# Fitting a nanobody to a helical face of a PIN domain

A surface that mixes hydrophobic and charged side chains poses a double problem: a binder has to cover the nonpolar groups while leaving the charges either paired or in water. Here that surface is a mostly helical face of a PIN domain-containing protein from Candidatus Roizmanbacteria, and the binder is a nanobody (VHH).

Target sequence: MKKILIDTDILINYSHGYNKELVGLLERQENNKIQLYINPIITAEFLNDKKLKNKNQSINIEEFLSLFSTANVNKETGIIAGKLLRENQIPFLADAFIAATGLQFGLELYTNNRKHFKNIKELRLFTP

Starting nanobody: EVQLVESGGGLVQAGGSLRLSCVASGIESLSLGMAWYRQPPGNERDWVATIIIKFPFYADSVKGRFTVSRDNAKNTLYLQMNSLEPEDTATYYCWDGGRDIWGQGTLVTVSS

All structures and binding outcomes are computational estimates, and none has been measured. Residues are numbered sequentially along each chain, not by an antibody scheme. Each mutant is compared with the baseline, the best design so far.

## CDR2 position 57 and CDR3 position 97

The first mutant carries F57H in CDR2. The starting nanobody has no reliable placement on the target, so F57 has no contacts to assign. The mutant scores below the baseline. Its placement is also uncertain, which leaves the drop without a structural explanation, and F57 stays.

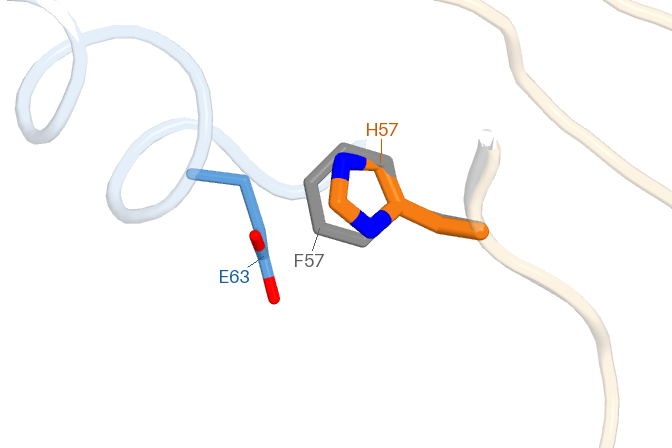
F57H near target E63, with the old binder laid onto the new pose, the old side chain in gray, the new one in orange and the target in blue. In every panel, a dashed line is a polar contact in that particular model; a bond that most other predictions lack is treated as absent in the text.

G97E puts an acidic side chain in CDR3, at a glycine that likewise has no defined partners. Computed binding goes up sharply, and this mutant becomes the baseline. The nanobody now takes a definite pose, with E97 hydrogen-bonding to target Y14 and resting against target V23. These contacts probably help fix the loop in a way that glycine cannot.

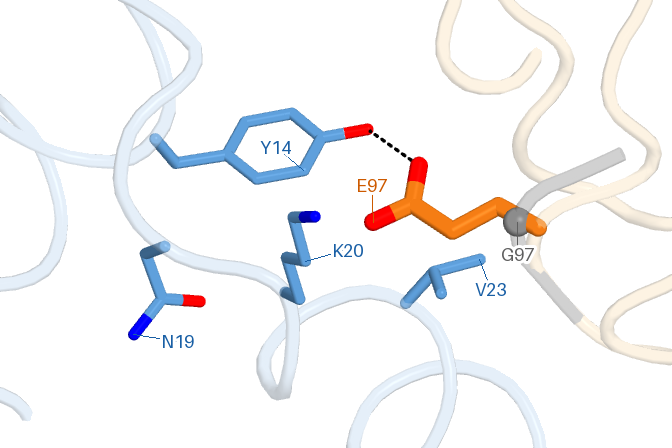
G97E with target Y14, N19, K20 and V23.

F57E replaces a ring that, in this baseline, lies against target Y14, S15, L52 and F64. The mutant is predicted to bind far more weakly and is set aside. It has no dependable pose, plausibly because a carboxylate is costly to bury among these largely nonpolar neighbours.

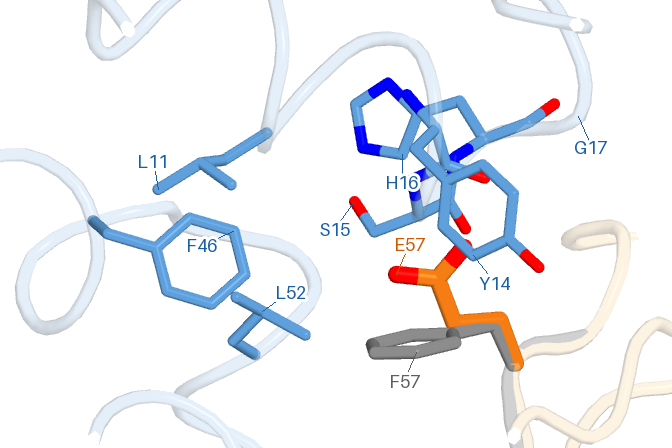
F57E laid onto the earlier design's pose, with target residues including Y14, S15, F46 and L52.

F57H is tried again, now alongside E97, with the phenylalanine touching that same patch. It scores far below the baseline. The model cannot place this mutant with confidence. Histidine keeps a flat ring, but a smaller and more polar one, which suggests that aromaticity alone is not enough.

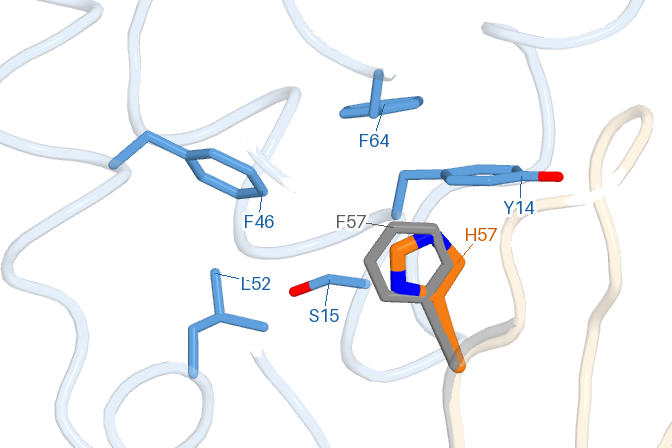
F57H laid onto the earlier design's pose, with target Y14, S15, F46, L52 and F64.

F57S exchanges the ring beside target Y14 and F64 for a short hydroxyl side chain. The edit is predicted to be strongly deleterious, so F57 remains. The pose is again unresolved, and serine probably leaves most of the hydrophobic patch uncovered.

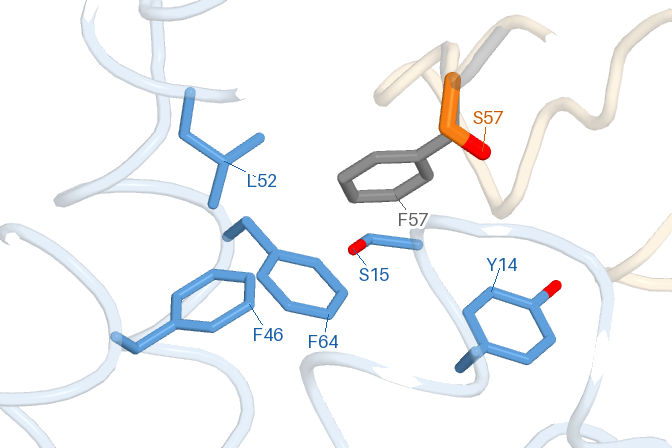
F57S laid onto the earlier design's pose, among target Y14, S15, F46, L52 and F64.

## CDR2 against target Y14 and F64

I52L moves a methyl branch in a binder residue that contacts target Y14, V23, L26 and F64. The mutant is predicted to bind more tightly, and the baseline now carries G97E and I52L. Binder L52 keeps Y14, L26 and F64 but leaves V23, while binder F57 loses touch with the target's own L52. Leucine may fit with less strain, though the contacts alone do not explain the gain.

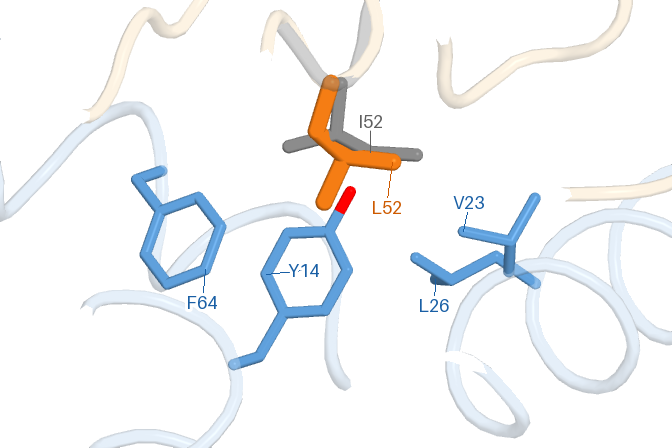
I52L with target Y14, V23, L26 and F64.

F57Y adds a hydroxyl to the ring that now sits against target Y14, S15, I59 and F64. Computed binding goes down steeply, and the edit is dropped. No trustworthy pose remains. The hydroxyl may lack room or a partner, and together with histidine, glutamate and serine, this result points to a site that prefers a wholly nonpolar side chain.

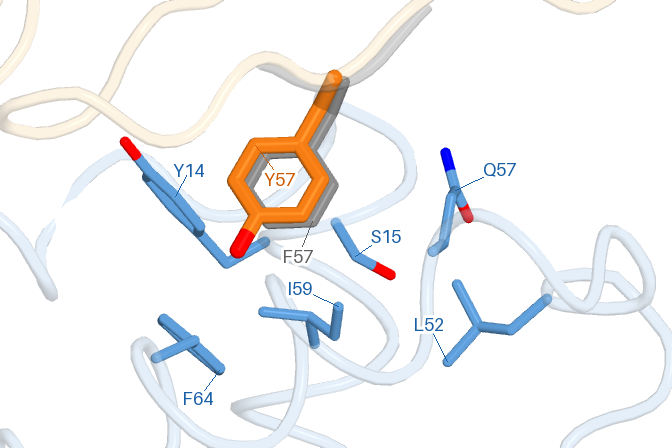
F57Y with target Y14, S15, L52, Q57, I59 and F64.

## CDR1 and CDR2 around target E27 and L67

S31E introduces a negative charge in CDR1, where serine only grazes target V23 and E27. The mutant scores well below the baseline, a large loss, and S31 stays. E31 lies close to target E27, and binder L32 loses its backbone hydrogen bond to that residue. Repulsion between the carboxylates probably disturbs the loop.

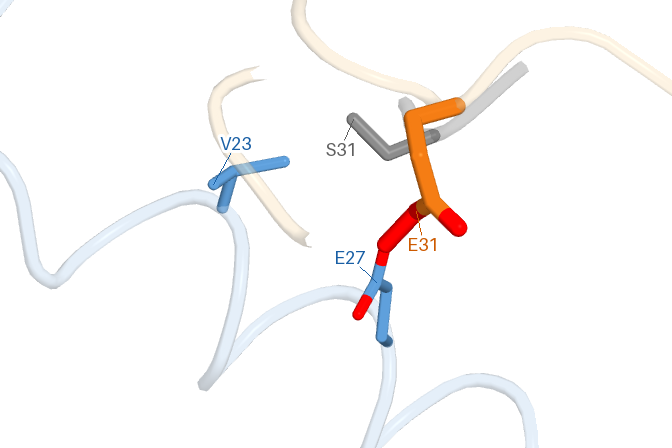
S31E beside target V23 and E27.

I53Y enlarges a CDR2 side chain that leans on target L67. The edit is predicted to be neutral and is not carried forward. Y53 keeps L67 and both contacts and hydrogen-bonds to target E30, which binder L32 now touches too. The cost of taking water away from E30 may cancel what these contacts add.

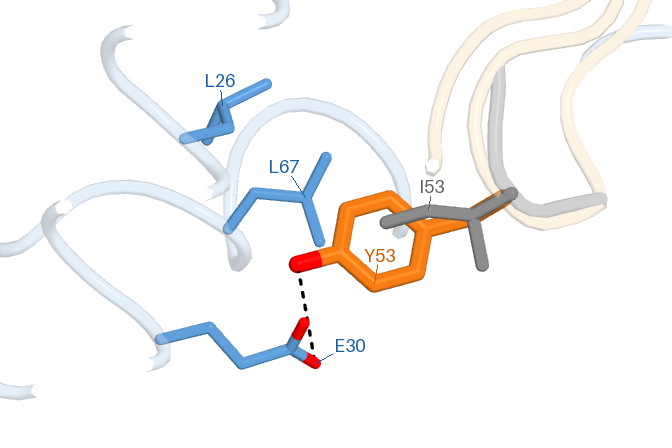
I53Y with target L26, E30 and L67.

F55L substitutes leucine for a CDR2 ring that spans target I59, E63, F64 and L67. This mutant is predicted to bind more weakly, so F55 is kept. L55 reaches only E63 and F64, and binder K54 stops packing against E63. Leucine is hydrophobic but seems too small to cover the whole patch.

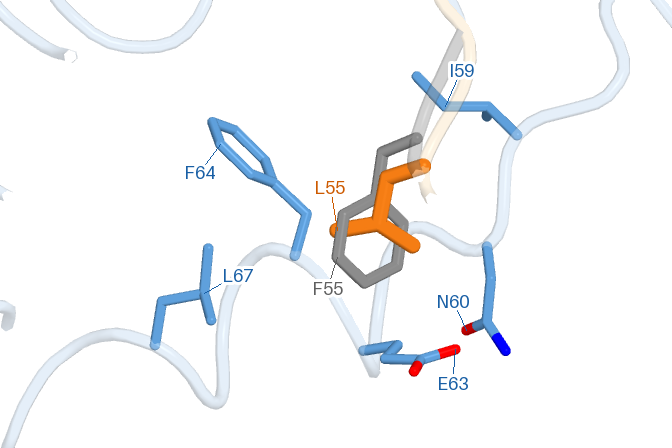
F55L with target I59, N60, E63, F64 and L67.

S31R places a positive charge at the serine that brushes target V23 and E27. Computed binding goes down, and the baseline stands. R31 lies against E27 and forms a salt bridge with it, and binder Y37 gains a hydrogen bond to target K20, so the contacts do not account for the loss. Since both charges fare worse than serine, the position may prefer a small residue, with repulsion an extra penalty for glutamate.

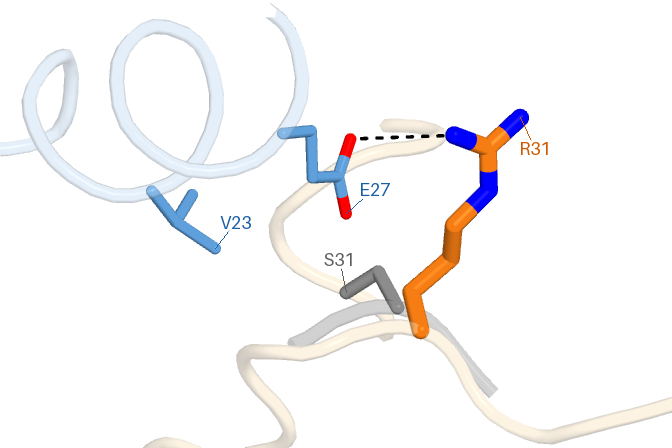
S31R beside target V23 and E27.

## The interface near target Q57 and E30

Y58F removes the hydroxyl from a CDR2 residue with no consistent target contact. The mutant scores level with the baseline, which keeps Y58. F58 only skims target Q57, so this position probably contributes little with either ring.

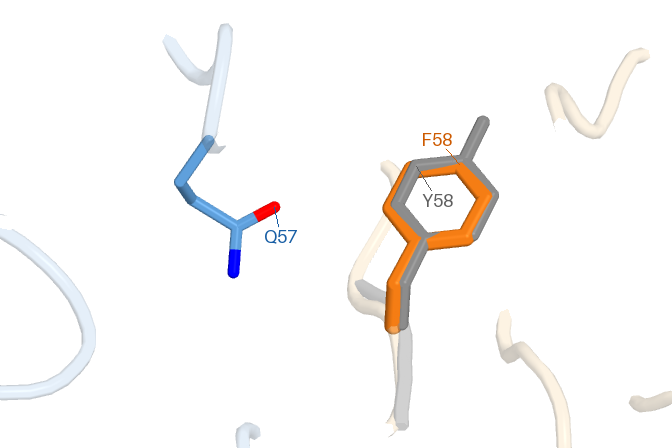
Y58F near target Q57.

L32R changes a CDR1 leucine that rests on target L26 and E27 and hydrogen-bonds to E27 through its backbone. The edit is predicted to be deleterious and is discarded. R32 still touches E27 and forms a salt bridge with target E30, and binder Y37 again bonds to target K20. However, the L26 contact and the backbone bond are gone, and a surface ion pair probably does not repay them.

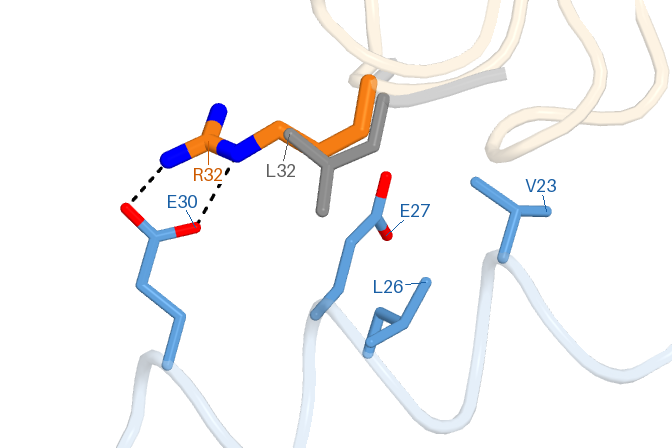
L32R with target V23, L26, E27 and E30.

## The target stretch from Y14 to E27

T50N alters a CDR2 threonine that contacts target Y14 and hydrogen-bonds to target K20. Computed binding is about unchanged, and T50 stays. N50 remains against Y14 and bonds to its backbone instead of to K20. Binder L52 also picks up target L22 and V23, and binder F57 regains target L52. The rearrangement looks like an even trade.

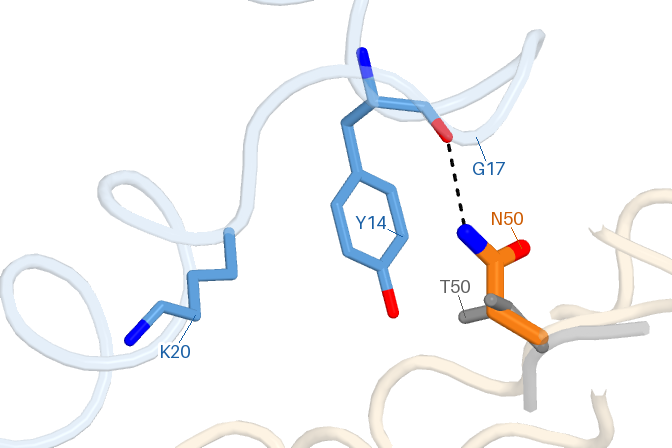
T50N with target Y14, G17 and K20.

E97Y puts an aromatic ring in place of the CDR3 glutamate. In the current baseline, E97 touches target Y14, K20 and V23, with a hydrogen bond to Y14 and a salt bridge to K20. The mutant is predicted to bind much more weakly, and E97 is retained. Y97 keeps only V23, and binder L52 loses target F64. With glycine and tyrosine both far behind glutamate, the carboxylate's polar bonds are the likely source of its advantage.

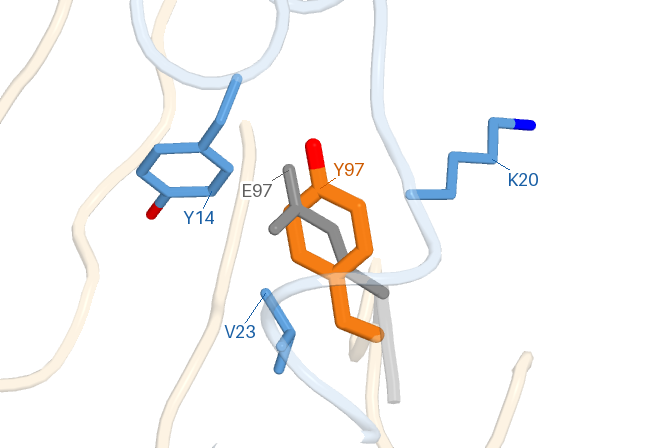
E97Y with target Y14, K20 and V23.

L32F offers a larger hydrophobic group where leucine meets target L26 and E27. The mutant scores about the same as the baseline and is not adopted. F32 preserves both contacts and the backbone hydrogen bond to E27, and it also reaches target E30. Set beside arginine, this suggests that keeping the L26 contact and the backbone bond matters more than reaching farther.

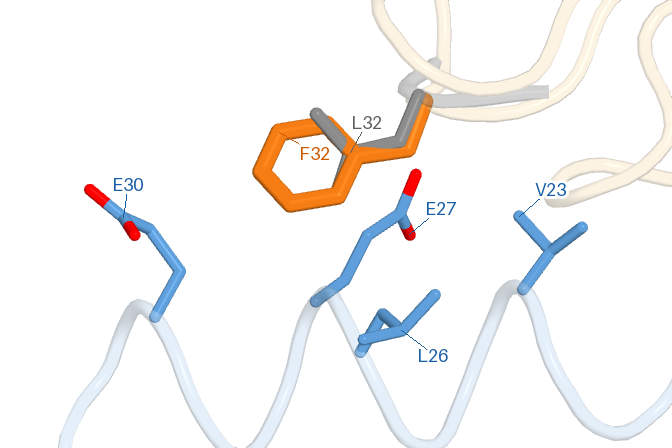
L32F with target V23, L26, E27 and E30.

## The whole interface

The best design carries G97E and I52L. It scores far above the starting nanobody, and its interface is predicted with confidence.

Final nanobody: EVQLVESGGGLVQAGGSLRLSCVASGIESLSLGMAWYRQPPGNERDWVATILIKFPFYADSVKGRFTVSRDNAKNTLYLQMNSLEPEDTATYYCWDEGRDIWGQGTLVTVSS

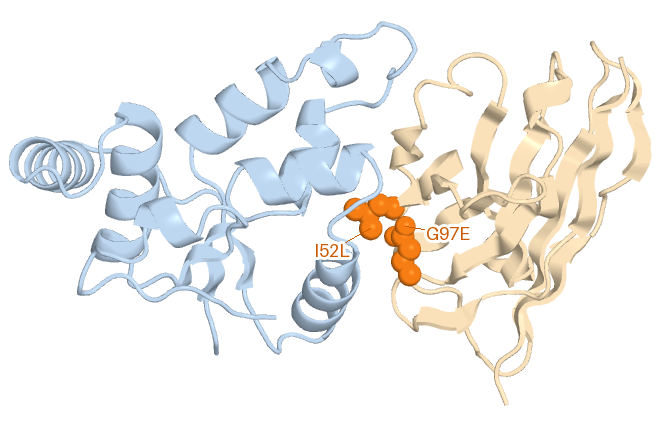
The final complex, with the target in pale blue, the binder in pale orange and the side chains from I52L and G97E as orange spheres.

The predictions favor a hydrophobic CDR2 surface supported by a well-placed charge in CDR3. Binder L52, F55 and F57 converge on target F64 and together cover target Y14, L26, I59 and L67. Leucine is preferred to isoleucine at 52, phenylalanine to leucine at 55, and phenylalanine to every more polar residue tried at 57, even tyrosine. Position 97 favors glutamate, which engages target Y14 and K20.

Around these, binder position 32 accepts leucine or phenylalanine against target L26, and position 50 accepts threonine or asparagine as a hydrogen-bonding residue. Positions 53 and 58 each tolerate the one edit tried. The model also shows binder W47 against target H16 and G17, binder W95 against target K20, and salt bridges from binder K54 to target E63 and binder D60 to target K51, though no mutant replaces these residues.

The predictions argue against adding polarity at binder position 57, shrinking 55, removing the carboxylate at 97, or putting long charged side chains in CDR1 at 31 or 32, above all an acid beside target E27. Even arginines that form salt bridges with the target's glutamates score below the uncharged residues they replace.